The binder covers a surface of ribose-phosphate diphosphokinase from Chytridiomycetes that centres on a helix near the end of the chain, where hydrophobic side chains lie between charged and polar ones.

Target sequence: MLATAGVDHIITMDLHSSQIQGFFKSPVDNLVAEPCIARYIRDRFPNYQNGVVISKNAGGAKRVTSLADKLGIDFALIHRERYHINQPAHSKDDGLEGIETRLTLVGDVKDKICFMLDDIIDGTHSFLDSSEHLKRCGAFKVYIIATHGILSGNAVQEIEECDAVDEVIVTNTYPFPDWKVAASKKLHFIDISGVLAEAIRRTHNGESISYLFHTAI

Starting 65-residue minibinder: HSEEEEREKLIRKIARELIQLIKSKKGKITDEDVEEIAKLLKELLKYGPITFVISKNTLILKVQR

A model of the two together, with the target as the first chain:
């Protein structure tokens, strides 16, 4: 009963299969996410031009500069440093070897709307401590934006309880049960179904889908 | 019936409607058709993870647990 349809290309939307994960890490991943996110920001936040795109680490620099360029706004990076503190010379085994993380902002967020951009949010710890750091640096609002919102365990409750985070915005590439959605005031969703439908149309009509990389739908 | 069986029934129903819609088009898919396809895809995304594979004249829908 798996019926066939008249299309010429393989488009994979599997979010969880380890065998088909190129959707998140290939040009196809950019087909949907960045243009949808940019359009969402322009439509939802009329004052987005007072915004800054934030990476919570140096590894995200390319991603955040790409979105910042598309929006015509600045970007900033959070640098993470780890220290050893409380190092008693005669402690052994369960010694009180403290490890502390220091966050340093490279950029300026004072009185700005911060859009913290990443591919995936599951555990919240690094997102929440980064958001608190941005608030300490004078940020006006902090929005976490991730393509894939896994948010397992207590993640939604941790977000709701964090005063530093104004909203968390994810796409509907990862399904949420209705009860989990209803439990959140801060969780918002970007619908990618329109872009996927356009990809199907272009494939069916014998058109290139590479055009979608350059157009917000 | 179990919750998983109801989920599978709904996914198959929506997938059949999507495939029927695409197969009924002998010419080009129009803007109005895209709206309906998007609506069906939005419904399917609620039940994901779901793999879509589009190859030439084949749309394959694989339901993951």
């Amino acid at each position: 009963m798996l019926a066939t349809a008249g299309v010429d290309h393989i488009i994979t939307m599997d979010l969880h299969s380890s065998q088909i994960q190129g959707f998140f890490k290939s040009p196809v991943d950019n087909l949907v996410a960045e243009p949808c996110i940019a359009r969402y920001i322009r439509d939802r936040f009329p004052n987005y031009q007072n915004g800054v795109v934030i990476s919570k680490n140096a590894g995200g620099a390319k991603r955040v500069t790409s979105l910042a360029d598309k929006l015509g706004i600045d970007f900033a990076l959070i640098h993470r440093e780890r220290y050893h503190i409380n190092q008693p010379a005669h402690s052994k085994d369960d010694g009180l070897e403290g490890i502390e993380t220091r966050l340093t902002l490279v950029g300026d967020v004072k009185d700005k709307i911060c859009f913290m951009l990443d591919d995936i949010i599951d555990g919240t710890h690094s997102f929440l401590d980064s958001s608190e750091h941005l608030k300490r640096c004078g940020a006006f609002k902090v929005y976490i934006i991730a393509t894939h919102g896994i948010l397992s365990g207590n993640a939604v409750q941790e977000i709701e309880e964090c005063d530093a985070v104004d909203e968390v915005i994810v796409t509907n590439t990862y399904p949420f049960p209705d009860w989990k959605v209803a439990a959140s005031k801060k969780l918002h969703f970007i619908d990618i179904s329109g872009v996927l439908a356009e990809a199907i149309r272009r494939t069916h009509n014998g058109e290139s889908i590479s055009y979608l990389f350059h157009t917000a739908i | 019936h179990s919750e998983e069986e109801e989920r599978e029934k709904l996914i198959r129903k929506i997938a059949r409607e999507l495939i029927q819609l695409i197969k009924s088009k002998k010419g080009k898919i129009t803007d109005e058709d895209v709206e309906e396809i998007a609506k069906l895809l939005k419904e399917l995304l609620k039940y994901g993870p779901i793999t879509f594979v589009i190859s030439k004249n084949t749309l394959i829908l694989k339901v993951q647990r």

Nothing here is measured: the structures are predicted, and each effect on binding is judged from how a model scores the interface. Each variant is compared with the parent sequence, the best design so far. Mutated positions always belong to the binder, and the residues they touch to the target.

## Variant 1

Loop residue I29 lies against target R201 and H204, with a backbone hydrogen bond to N205; S55 has no steady partner. What does I29M+S55R do?

It is superior by the score and becomes the parent sequence. M29 keeps those contacts, R55 grazes G22, and binder T30 gains a backbone hydrogen bond to R201. Flexible methionine may help the loop settle, though neither mutation is tested alone.

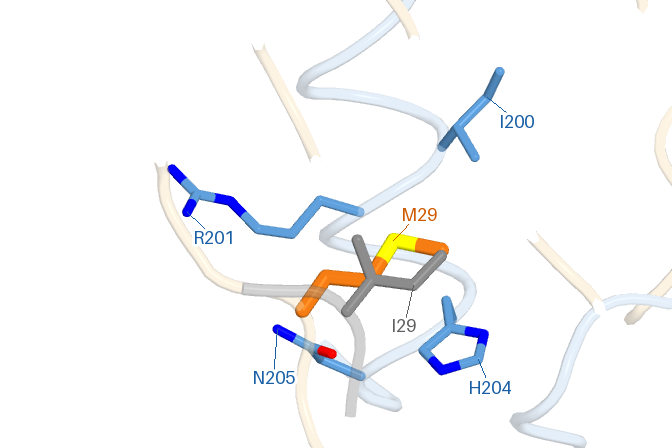
I29M beside target R201, H204 and N205, with the old side chain gray, the new one orange and target residues blue. Dashes in these pictures mark polar contacts in a single prediction; only those that persist from model to model count as bonds in the text.

## Variant 2

G48 brushes target T173 and P175. In the strands, F52 touches L196, A199 and I200; I54 touches A199 and T203; and L59 meets M13, L15 and I200. How does G48A+F52L+I54L+L59I fare?

The score rates it superior, and all four mutations carry forward. In a shifted pose, L52 retains L196 and I200 and adds a backbone hydrogen bond to S26, L54 reaches V28, and I59 rests on I200 and T203. These aliphatic shapes may fit the hydrophobic face more closely.

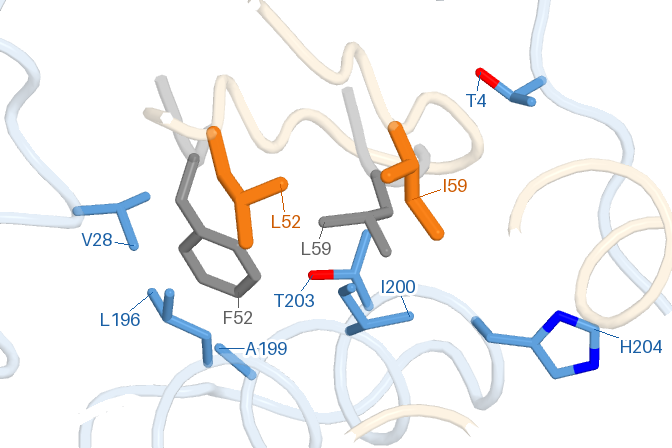
L59I and F52L near target L196, I200 and T203.

## Variant 3

On the second helix, L41 touches target L196 and A197, and L45 touches N172 and T173. R55 skims T203, while Q64 lies on F23. What follows from L41F+L45Y+R55L+Q64N?

The variant is far inferior. F41 trades A197 for S193 and I200, Y45 adds L196, and N64 leaves F23. Two rigid rings may wedge the helix into the altered pose.

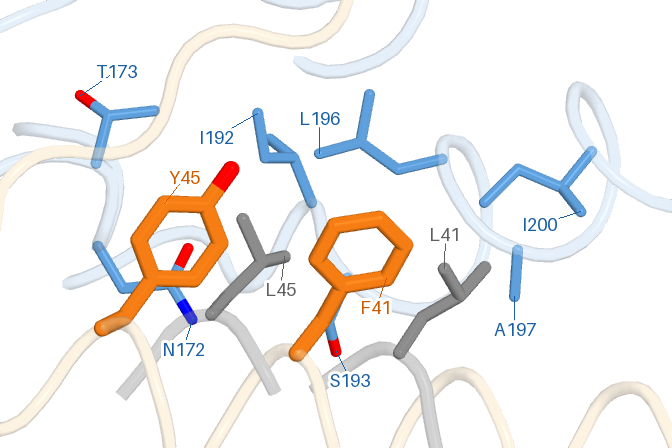
L45Y and L41F with target N172, T173, L196 and A197.

## Variant 4

Y47 and I50 make only glancing contacts. L52 sits on target L196 and I200, and L54 on V28 and T203. Where does Y47W+I50M+L52I+L54A land?

It scores about level, so the parent sequence stays. The pose moves and positions 52 and 54 lose packing, but new backbone hydrogen bonds, M50 to T173 and I52 to D29, may compensate.

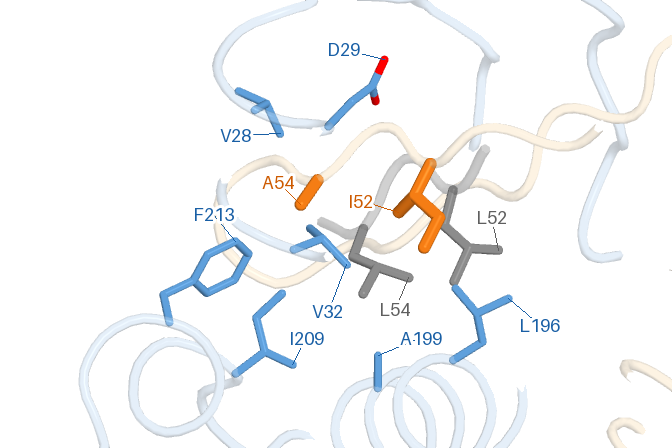
L52I and L54A among target V28, D29 and L196.

## Variant 5

K42 forms a salt bridge with target D191, and G27 a backbone hydrogen bond with H204. K26 has no steady partner, and R55 skims T203. What about K26M+G27T+K42Y+R55S?

The score is essentially unchanged. T27 preserves the bond, and Y42 lies against F189 and D191 in a shifted pose. Aromatic packing perhaps replaces the charge pair.

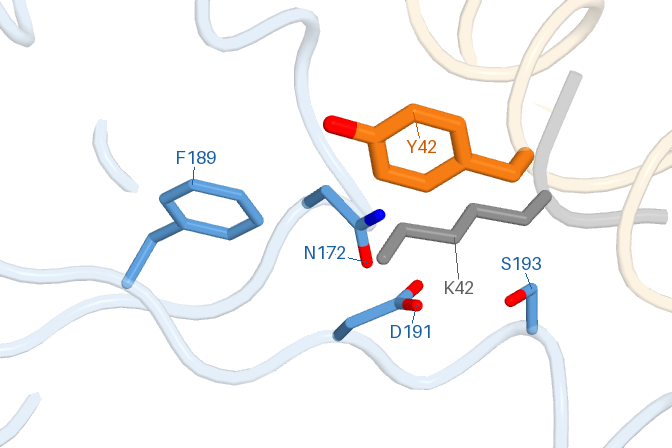
K42Y near target F189 and D191.

## Variant 6

M29 rests on target R201 and H204, and A38 lightly meets S193, G194 and A197. Binder I11 and R65 lack steady contacts. How does I11M+M29Q+A38L+R65A compare?

By the score it is far inferior. No reliable pose emerges, so the cause is uncertain. Leucine may crowd the target helix, or polar glutamine may unsettle the loop.

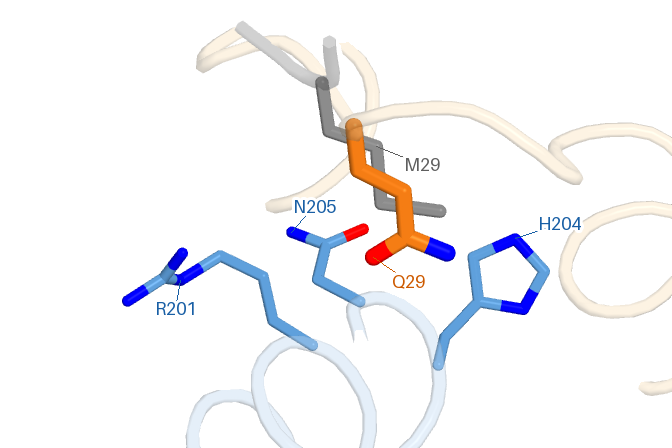
M29Q with target R201, H204 and N205.

## Variant 7

L54 contacts target V28 and T203, while L61 has no steady partner. What is the effect of L54T+L61Y?

This pair is inferior. The binder shifts, T54 only brushes T203, and Y61 finds no partner. Since alanine was tolerated in variant 4, threonine's polarity or the tyrosine seems likelier to matter than lost bulk at 54.

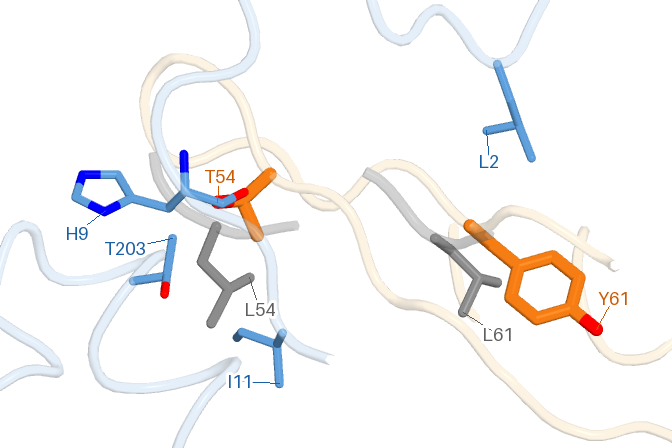
L54T and L61Y near target H9, I11 and T203, with the old binder laid onto the new pose.

## Variant 8

I59 sits on target I200 and T203. A48 grazes P175, K62 grazes F23, and R65 has no steady contact. What does A48F+I59F+K62V+R65T bring?

The score finds it inferior. F59 keeps its partners and adds A5, while V62 reaches L2. The ring at 59 may displace the strand, but the contacts show no clear cause.

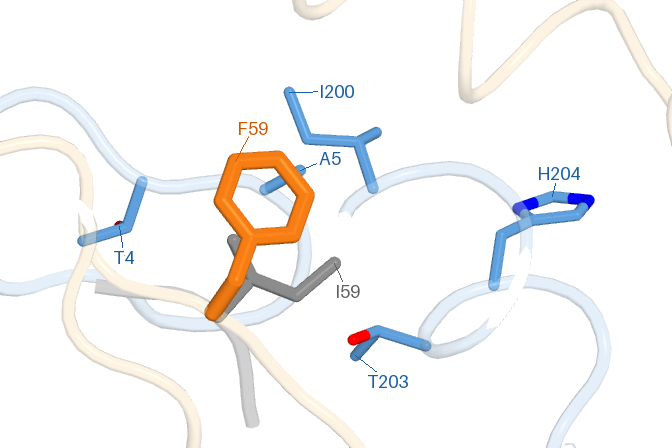
I59F beside target A5, I200 and T203.

## Variant 9

M29 holds a backbone hydrogen bond to target N205, L54 touches V28 and T203, and Q64 touches F23. K23 has no steady partner. How does K23T+M29W+L54H+Q64D score?

It comes out inferior, although W29 adds I200 and hydrogen bonds to R201 and H204, and D64 bonds to the S18 backbone. The N205 bond disappears, H54 moves to I209, and binder I37 loses I200. Tryptophan may crowd its neighbour, and histidine may be too polar for its site.

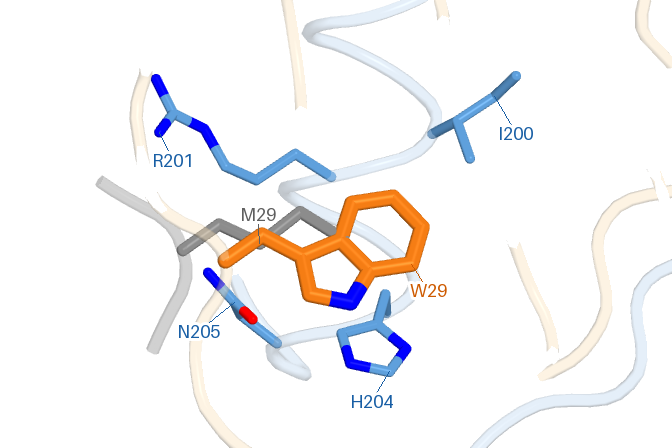
M29W with target I200, R201, H204 and N205.

## Variant 10

I22 touches target I200, D31 forms a salt bridge with R201, and L45 touches N172 and T173; K26 lacks a partner. What happens with I22T+K26A+D31E+L45I?

The result is far inferior by the score. The pose shifts, T22 hardly reaches I200, and I45 keeps only N172. Both E31 and binder T30 lose R201. Weakening several anchors at once is a plausible cause.

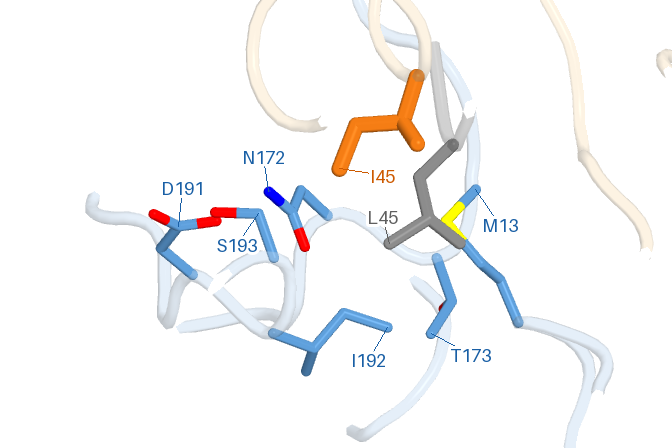
L45I near target N172 and T173.

## Variant 11

D31 pairs with target R201. P49 nestles among F23, F24, Y174 and P175, with K62 and Q64 also at F23. How does D31E+P49R+K62R+Q64F perform?

It roughly ties with the parent sequence. E31 again loses its salt bridge, but R62 forms one with D14, and F64 adds H16. These gains may offset the loss, and D31E alone probably does not explain variant 10.

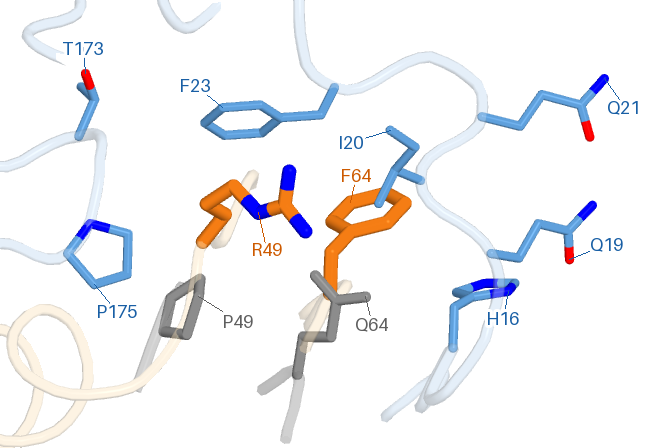
P49R and Q64F around target H16, F23 and P175.

## Variant 12

K25 grazes target H204, and L45 touches N172 and T173. Neither E6 nor L61 has a steady partner. What comes of E6I+K25V+L45M+L61I?

Superior by the score, it becomes the parent sequence. V25 packs against H204 with a backbone hydrogen bond, M45 extends to S193 and L196, and binder K28 pairs with E207. I61 touches target I11 and I200 and bonds backbone to backbone with I10 and T12. Beta-branched isoleucine favors strands and may promote this pairing, though credit cannot be divided.

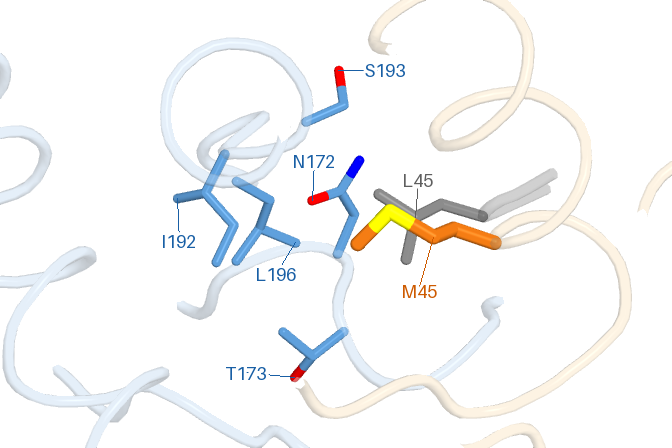
L45M among target N172, T173, S193 and L196.

## Variant 13

V25 engages target H204, and V34 lies on A197 and R201. L52 covers L196 and I200, and L54 meets V28, A199 and I209. What does V25I+V34D+L52A+L54F change?

The variant scores as inferior. D34 gains a salt bridge to R201 and F54 adds V32, but A52 loses its packing and I25 its hydrogen bond. The additions apparently cannot repay those losses.

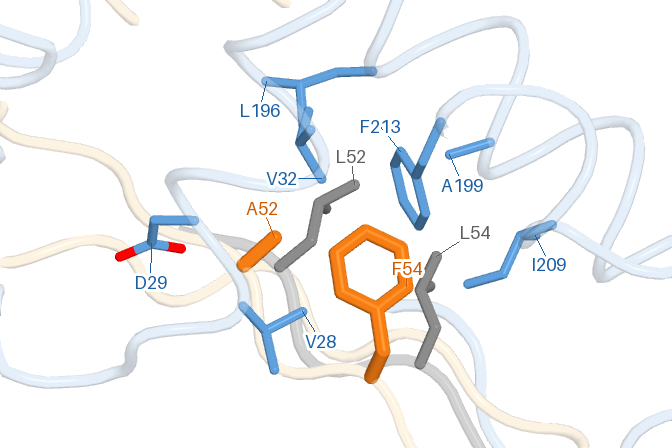
L54F and L52A near target V28, V32 and L196.

## Variant 14

I59 touches target V7, I200, T203 and H204 and pairs its backbone with D8 and I10. I60 touches I10, K62 touches F23, and V53 skims S26. How does V53A+I59V+I60L+K62F rank?

It is inferior. A53 and F62 reach F24, but the pose shifts, V59 loses its backbone pairing, and L60 leaves I10. A loosened strand is the likely cost.

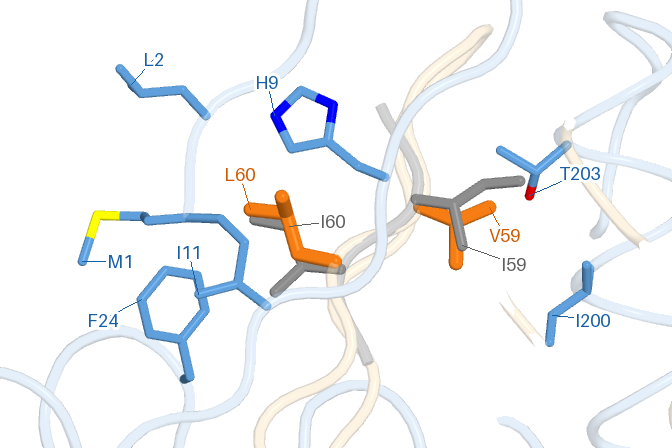
I59V and I60L with target H9, I11, I200 and T203.

## Variant 15

M29 lies on target R201 and H204, I37 on A197 and I200, and K62 on F23. T58 has only light contacts, including V7 and D8. What results from M29S+I37M+T58Y+K62I?

The score marks it far inferior. S29 retains only R201, M37 barely meets its partners, and binder V25 and K28 lose their links to H204, N205 and E207. Serine may be too small to seat the loop.

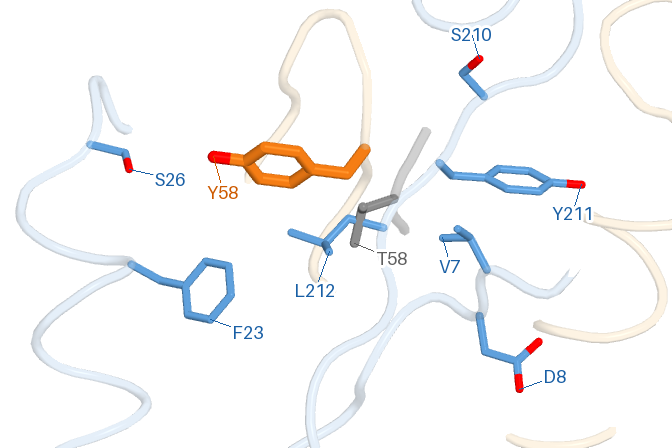
T58Y near target V7 and D8.

## Variant 16

K23 touches target H9, while V63 touches M13 and pairs its backbone with T12 and D14. What does K23R+V63A do?

The score hardly moves. R23 only grazes H9, and A63 keeps M13 while pairing with D14 and H16. Binder N57 and I59 lose their bonds to D8, so pairing gained at one end may balance pairing lost at the other.

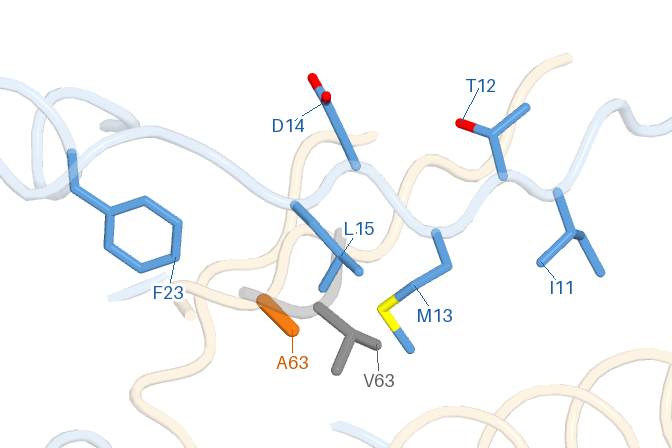
V63A beside target T12, M13 and D14.

## Variant 17

A38 lightly contacts target S193, G194 and A197, and V53 skims S26. E8 and K26 have no steady partners. How does E8I+K26F+A38Y+V53H fare?

It is far inferior, with no dependable pose. Like variant 6, it enlarges position 38, which suggests crowding against the target helix, though other mutations accompany both changes.

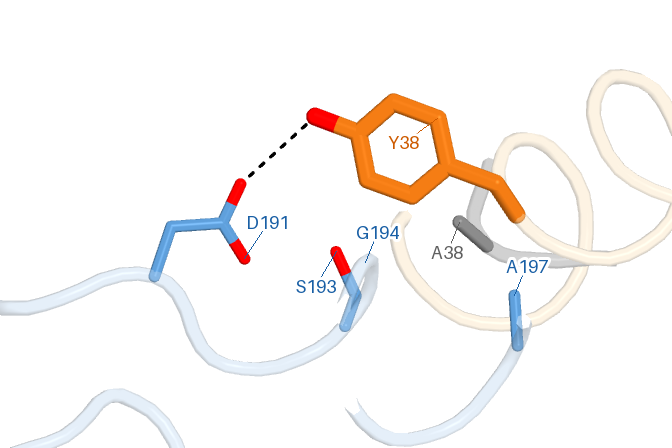
A38Y with target S193, G194 and A197.

## What the predictions favor

The best design is variant 12, which includes the mutations of variants 1 and 2. It is far superior to the start by the score, with a confidently predicted interface.

Final sequence: HSEEEIREKLIRKIARELIQLIKSVKGKMTDEDVEEIAKLLKELMKYAPITLVLRKNTIIIKVQR

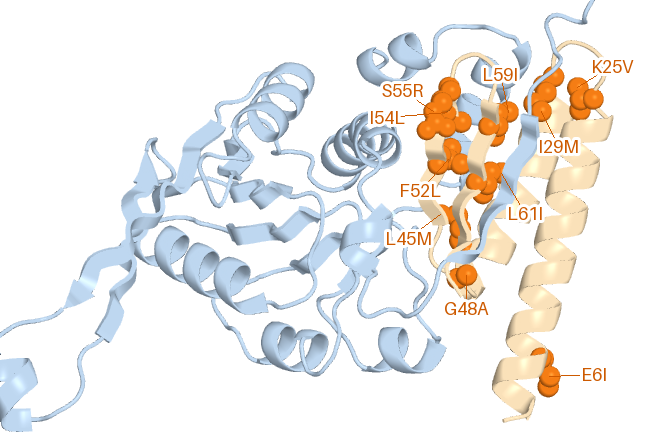
The final complex, with the target pale blue, the binder pale orange and side chains that differ from the start as orange spheres.

The predictions favor aliphatic side chains at binder positions 22, 37, 41, 52, 54 and 59, covering target L196, A197, A199 and I200. Methionine suits 45, reaching from N172 to L196, and 29, where it joins V25 at H204. Isoleucines at 59 and 61 suit a strand whose backbone pairs with the target's D8 to D14 stretch. Binder K28, D31 and K42 supply salt bridges to E207, R201 and D191, although the last two appear replaceable.

Since mutations come in groups, the cautions are inferences: keep 38 small, avoid polar residues at 22, 29 and 54, and be wary of rings at 29, 41, 45, 54 and 59. Extra contacts alone do not ensure stronger predicted binding.